The target is the outer membrane chaperone Skp from Verrucomicrobiota.

Target sequence: MKKITTLFLASVFCAVGLFAQKTPVVATVNVQRILNDYTAFQAAVEKVKGSVAPVEEEMKKMQANIESIATTGREAEAKVKNPALGDEARAEAQAEIVGLQAQLQAAQGEFQQFRQQAQQLAQQGQQEELAPLQQKAVEAVKQVAMDKGIDLVVPINTVVFAAEDLEISDAVIAVLNASE

Starting minibinder: SDDDLADVSEEEEASLGPWEQAEVDLRLDKRNGQGPDGDFPNVIKLSFRIFEHRLANPDKPDDVEPLLQ

Backbone model:
Amino acid sequence: MKKITTLFLASVFCAVGLFAQKTPVVATVNVQRILNDYTAFQAAVEKVKGSVAPVEEEMKKMQANIESIATTGREAEAKVKNPALGDEARAEAQAEIVGLQAQLQAAQGEFQQFRQQAQQLAQQGQQEELAPLQQKAVEAVKQVAMDKGIDLVVPINTVVFAAEDLEISDAVIAVLNASE
Amino acid sequence: SDDDLADVSEEEEASLGPWEQAEVDLRLDKRNGQGPDGDFPNVIKLSFRIFEHRLANPDKPDDVEPLLQ
Repeated sequence: MKKITTLFLASVFCAVGLFAQKTPVVATVNVQRILNDYTAFQAAVEKVKGSVAPVEEEMKKMQANIESIATTGREAEAKVKNPALGDEARAEAQAEIVGLQAQLQAAQGEFQQFRQQAQQLAQQGQQEELAPLQQKAVEAVKQVAMDKGIDLVVPINTVVFAAEDLEISDAVIAVLNASE
Repeated sequence: SDDDLADVSEEEEASLGPWEQAEVDLRLDKRNGQGPDGDFPNVIKLSFRIFEHRLANPDKPDDVEPLLQ
């Protein structure tokens, strides 16, 4: 009679053990907030922007110049094709077109050189200034997850809902900004 | 002036004149070159995409060349 009772108690302990093994710990991160509040990263962003900004400002002037040349060129072509104008006025417009075509080619070439320079400066800044800090941010996420026993971290922008206490971005930011 | 309409063809429509091509190129470049809102290389936007990529791809965290295009 007492042997049956012992068998039932053993079955209960097995069932409890199975439930305890299958609850993963999940957290969320806000990537934009982490990088926006990562002081060294924001300083590096401003440094890269500063290196590219003079080239970009020059490119805006070149775009305005190209637009002006193109507008004047269309006006000159309209004069060449206008039968109401005299032969002298159309000949002057044709000479103007030749000069404007040379100016356009020179302006477009200069713009392409500056575009390549801006792209090189931005890529260099990403590789030299930002990439090492991004790697530190990834490592900080992993460190916080390991320290808190978190099994899975997901970006908050990919979820419909997460409880606020799943969010670890503040802990990640604190690690990053500790300078140690 | 009247010859423009008479000479229009599929090839001429696809191959703009130098002034028109320059204006089209400027429009595309302005969108790309107007800073964060213009889609020109925005260091912030690219950095967010690279960070997200590294988190999502722990096997190949440095394979970011597709994001740089």

All structures and binding effects described here are computed predictions rather than measurements.

## Round 1: Leu26Gly + Lys30Asp

Leu26Gly + Lys30Asp, in the binder's first helix, is expected to hurt relative to the starting design, which remains the reference. Leu26 lies against target Gln63, Ile66 and Glu67, while Lys30 has no consistent partner. The variant cannot be placed reliably, so its contacts are unknown. Glycine removes a packing side chain and can loosen a helix, though either swap could be responsible.

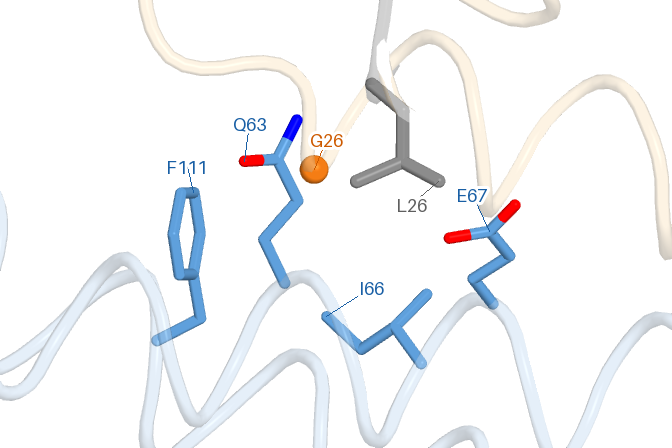
Leu26Gly near target Gln63, Ile66 and Glu67, with the old side chain gray, the new one orange and target residues blue. In every panel, a dashed line is a polar contact in that particular model; some don't hold up in repeat predictions, and the text doesn't count them.

## Round 2: Trp19Leu

On its own, Trp19Leu is expected to hurt, and it is dropped. This first-helix tryptophan covers target Ala70, Gly73, Arg74, Glu77, Leu100, Gln101 and Leu104, and hydrogen-bonds to Glu77. The variant has no dependable pose, but leucine is probably too small for that patch, and its side chain cannot donate a hydrogen bond.

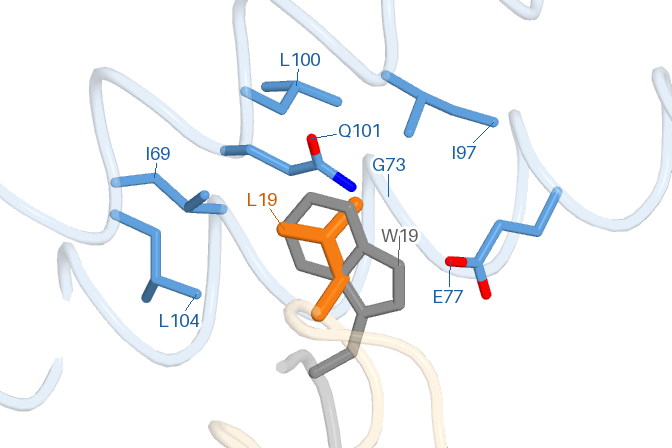
Trp19Leu among target Gly73, Glu77, Leu100 and Leu104.

## Round 3: Leu55Phe

Leu55Phe, in the second helix, is expected to make little difference, so the reference stays. Leucine touches target Val138 and Val141; phenylalanine keeps only Val138. Other contacts shift both ways, with binder Phe51 trading target Ile34 for Gln134. The larger ring seems to offer no net advantage.

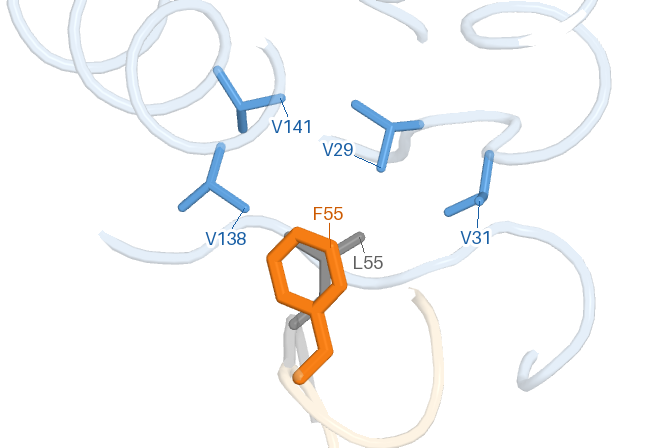
Leu55Phe beside target Val31, Val138 and Val141.

## Round 4: Phe48Tyr

Phe48Tyr, also in the second helix, is expected to help and enters the reference. The ring still rests on target Gln32 and Leu35, and now reaches Asn36 and hydrogen-bonds to it. Adding a polar partner while preserving the packing probably explains the gain, even though binder Arg54 loses its bond to the backbone of target Ala131.

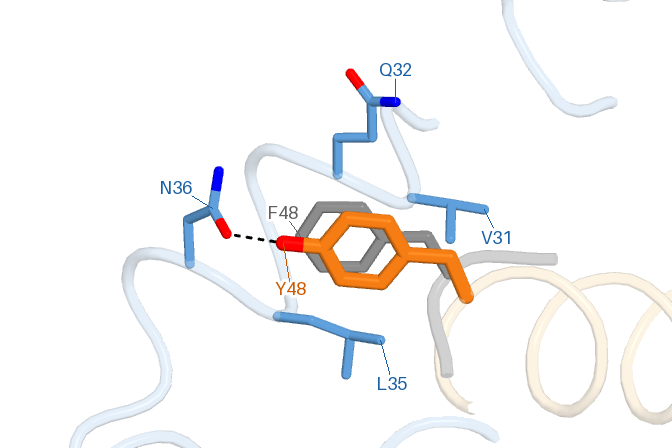
Phe48Tyr with target Gln32, Leu35 and Asn36.

## Round 5: Pro36Tyr + Pro61Arg

The loop swaps Pro36Tyr + Pro61Arg are expected to hurt, and neither is kept. Pro36 nestles against target Glu56, Met59, Lys60, Gln63 and Phe111, whereas tyrosine retains only Glu56. Position 61, previously without a steady contact, gains a salt bridge to target Glu139 but puts positive charge near target Lys142. Lost packing and repulsion may together outweigh that bridge.

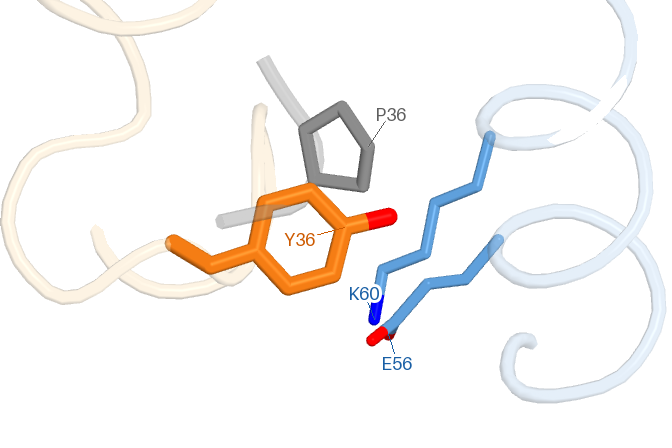
Pro36Tyr near target Glu56 and Lys60, with the old binder overlaid on the new pose.

## Round 6: Ala22Ile + Phe51Ala

Together, Ala22Ile + Phe51Ala are expected to hurt, leaving the reference unchanged. In the first helix, Ile22 keeps target Leu104 and adds Ala70. In the second, Phe51 fills a hydrophobic patch of target Val31, Ile34, Leu35, Ala137 and Val138, while alanine meets only Gln134. Vacating that patch is the likelier cost, but binder Trp19 and Asp29 also lose their polar links to target Glu77 and Arg115, respectively.

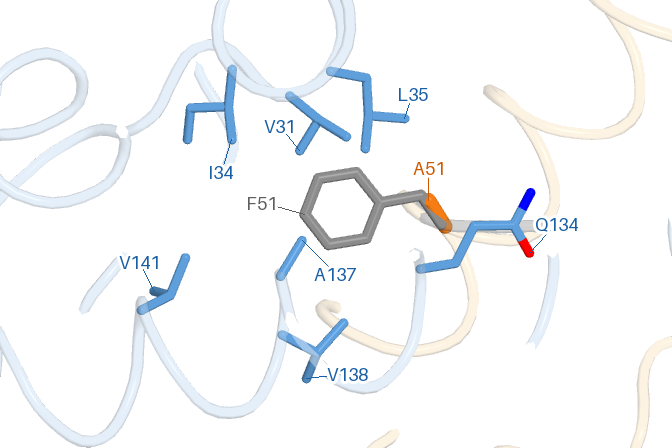
Phe51Ala facing target Val31, Ile34, Leu35, Gln134 and Val138.

## Round 7: Trp19Thr + Leu26Gly

Trp19Thr + Leu26Gly is expected to hurt badly and is set aside. The first helix gives up both the ring spanning target Glu77 and Leu104 and the leucine against target Ile66. No trustworthy pose emerges. Threonine and glycine are smaller and less suited to helices, so packing and helix stability may both suffer.

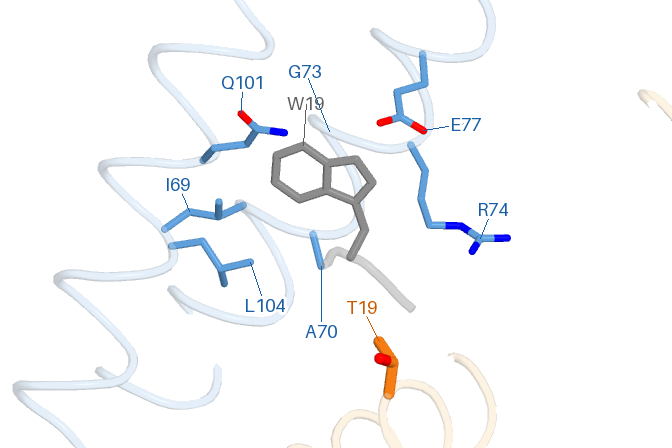
Trp19Thr, overlaid on the earlier design's pose, near target Arg74, Glu77 and Leu104.

## Round 8: Val43Phe + Ile50Tyr

In the second helix, Val43Phe + Ile50Tyr is expected to help, and both swaps carry forward. Valine reaches only target Ala122, while phenylalanine extends to Gln123 and Gln126 too. Position 50 shifts from target Gln134 to Gln126, and binder Phe51 and Arg54 pick up Gln134. Flat rings can lie along glutamine side chains, which may explain the gain, though neither swap is tested alone.

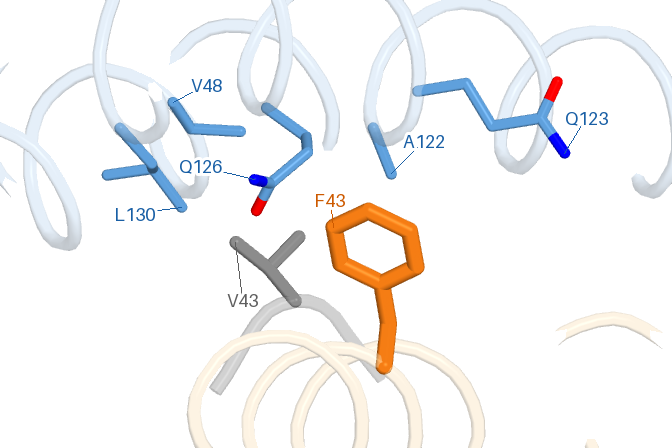
Val43Phe alongside target Ala122, Gln123 and Gln126.

## Round 9: Pro61Ser

Essentially no change is expected from Pro61Ser, and proline stays. It only grazes target Gln135, and serine finds no lasting contact. This loop position appears to contribute little, which points toward Pro36Tyr as the problem in round 5 without clearing the arginine.

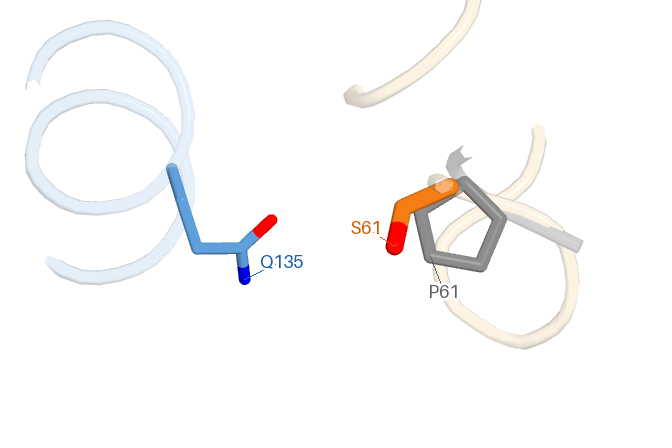
Pro61Ser next to target Gln135.

## Round 10: Pro36Phe

The single swap Pro36Phe is expected to hurt greatly and is not adopted. Phenylalanine leaves proline's site around target Met59 and Phe111 and touches Ala122 instead. Salt bridges from binder Asp37 to target Lys60 and binder Asp39 to target Arg115 disappear. Proline's compact, rigid ring probably fits the site and shapes the loop in a way neither aromatic replacement can.

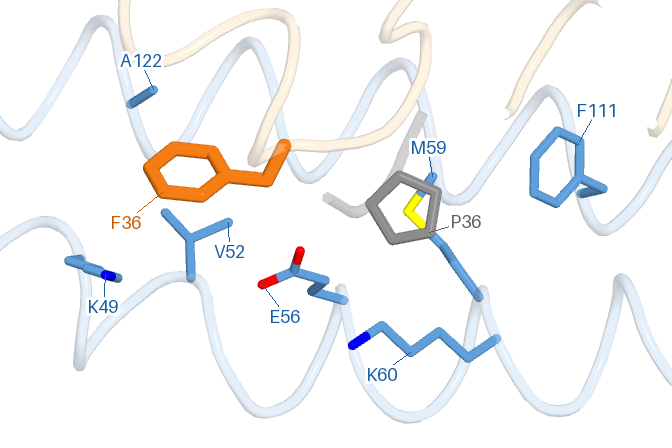
Pro36Phe with target Glu56, Met59, Lys60, Phe111 and Ala122.

## Round 11: Gln34Ala + Tyr50Gln

Gln34Ala + Tyr50Gln is expected to hurt severely, so the reference holds. Loop position 34 just brushes target Arg115 with either side chain. Gln50 maintains tyrosine's contact with target Gln126 and even adds a hydrogen bond, while binder Phe43 trades target Gln123 for Val48 and Leu130. These contacts do not explain so large a setback.

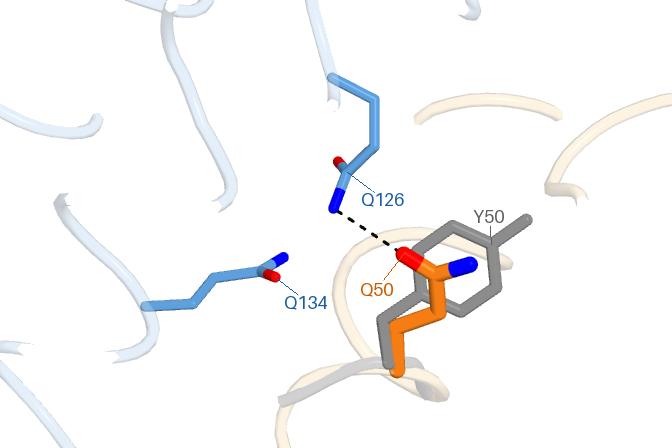
Tyr50Gln near target Gln126 and Gln134.

## Round 12: Phe40Glu + Pro61Asn

The pair Phe40Glu + Pro61Asn is expected to hurt heavily and is discarded. Phe40, early in the second helix, sits on target Val45, Val48 and Lys49. Neither new residue holds a steady contact, and binder Asp39 loses its bridge to target Arg115. Since position 61 tolerates serine, the likelier cause is replacing a ring on hydrophobic valines with a charge.

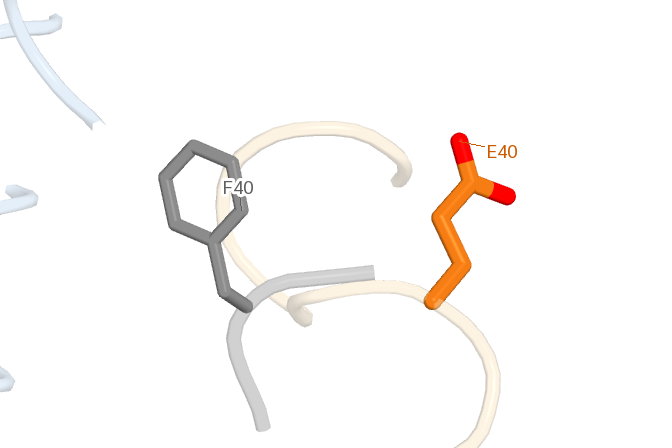
Phe40Glu, with the old binder overlaid on the new pose and no target residue near enough to draw.

## Round 13: Phe43Val + Ser47Ala

Phe43Val + Ser47Ala is expected to hurt a great deal, and both swaps are left behind. Valine retreats to target Ala122, giving up Gln123 and Gln126. A helical turn away, alanine loses serine's side-chain hydrogen bonds to target Gln126 and Gln134, leaving only a backbone bond with Gln134. Both losses plausibly matter, but their shares cannot be separated.

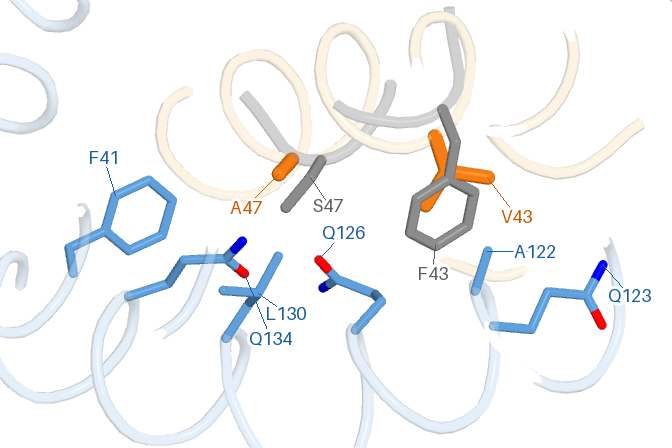
Phe43Val + Ser47Ala opposite target Ala122, Gln123, Gln126 and Gln134.

## Round 14: Leu26Ile + Asp29Leu

Back in the first helix, Leu26Ile + Asp29Leu is expected to help and joins the reference. Isoleucine preserves the contacts with target Gln63, Ile66 and Glu67. Asp29 by now only skims target Arg115, whereas leucine settles against Phe111. That new hydrophobic contact is a plausible source of the gain, although Ile26 may contribute.

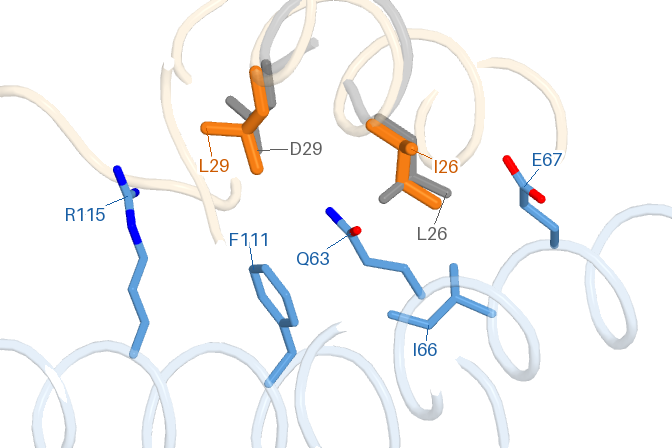
Leu26Ile + Asp29Leu with target Gln63, Ile66, Glu67, Phe111 and Arg115.

## Round 15: Phe40Gly + Arg54Tyr

Combined, Phe40Gly + Arg54Tyr are expected to hurt severely and are not retained. Tyr54 lies more closely on target Ala131, Gln134 and Gln135 than arginine does. Gly40, however, abandons target Val45, Val48 and Lys49, and binder Asp37 and Asp39 lose their salt bridges. As in round 12, removing Phe40 appears to unsettle its neighbours, though a second swap again clouds the attribution.

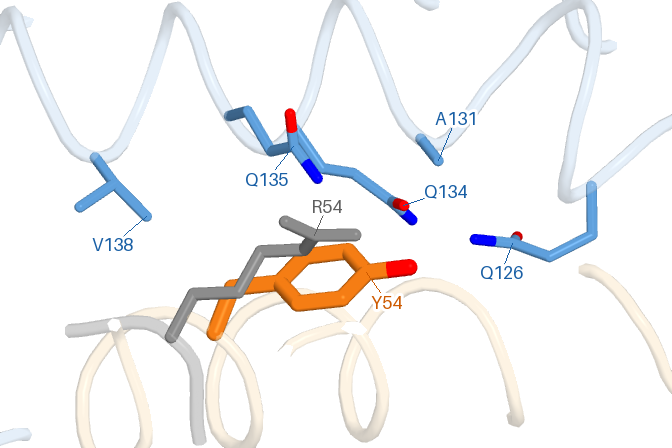
Arg54Tyr beside target Ala131, Gln134 and Gln135.

## What the predictions favor

The best design carries Leu26Ile + Asp29Leu + Val43Phe + Phe48Tyr + Ile50Tyr and is predicted to bind far better than the start, with a confidently modelled interface.

Best sequence: SDDDLADVSEEEEASLGPWEQAEVDIRLLKRNGQGPDGDFPNFIKLSYRYFEHRLANPDKPDDVEPLLQ

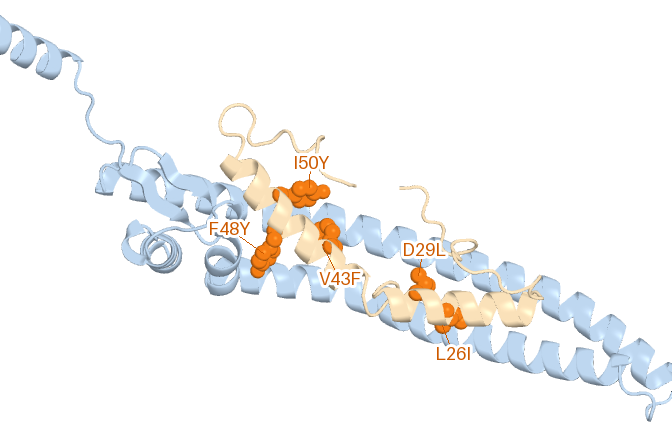
The whole final complex, with the target pale blue, the binder pale orange and side chains that differ from the start as orange spheres.

On the binder's first helix, the predictions favor tryptophan at 19 for broad packing and a hydrogen bond to target Glu77, with branched hydrophobic side chains at 26 and 29 against target Ile66 and Phe111. Between the helices they favor Pro36, followed by acidic residues at 37 and 39 that pair with target Lys60 and Arg115.

On the second helix, they favor phenylalanine at 40 and 51 over the target's hydrophobic patches, and aromatic rings at 43 and 50 around target Gln126. Hydroxyl groups suit positions with an amide in reach: binder Ser47 bonds to target Gln126 and Gln134, and binder Tyr48 to target Asn36 and, in the final model, Gln42.

The predictions argue against shrinking the aromatic anchors, placing glycine or charge at helical packing positions, and putting a bulky ring at 36. Phenylalanine at 55 and serine at 61 offer no expected benefit, and new contacts elsewhere do not rescue the variants that lose an anchor.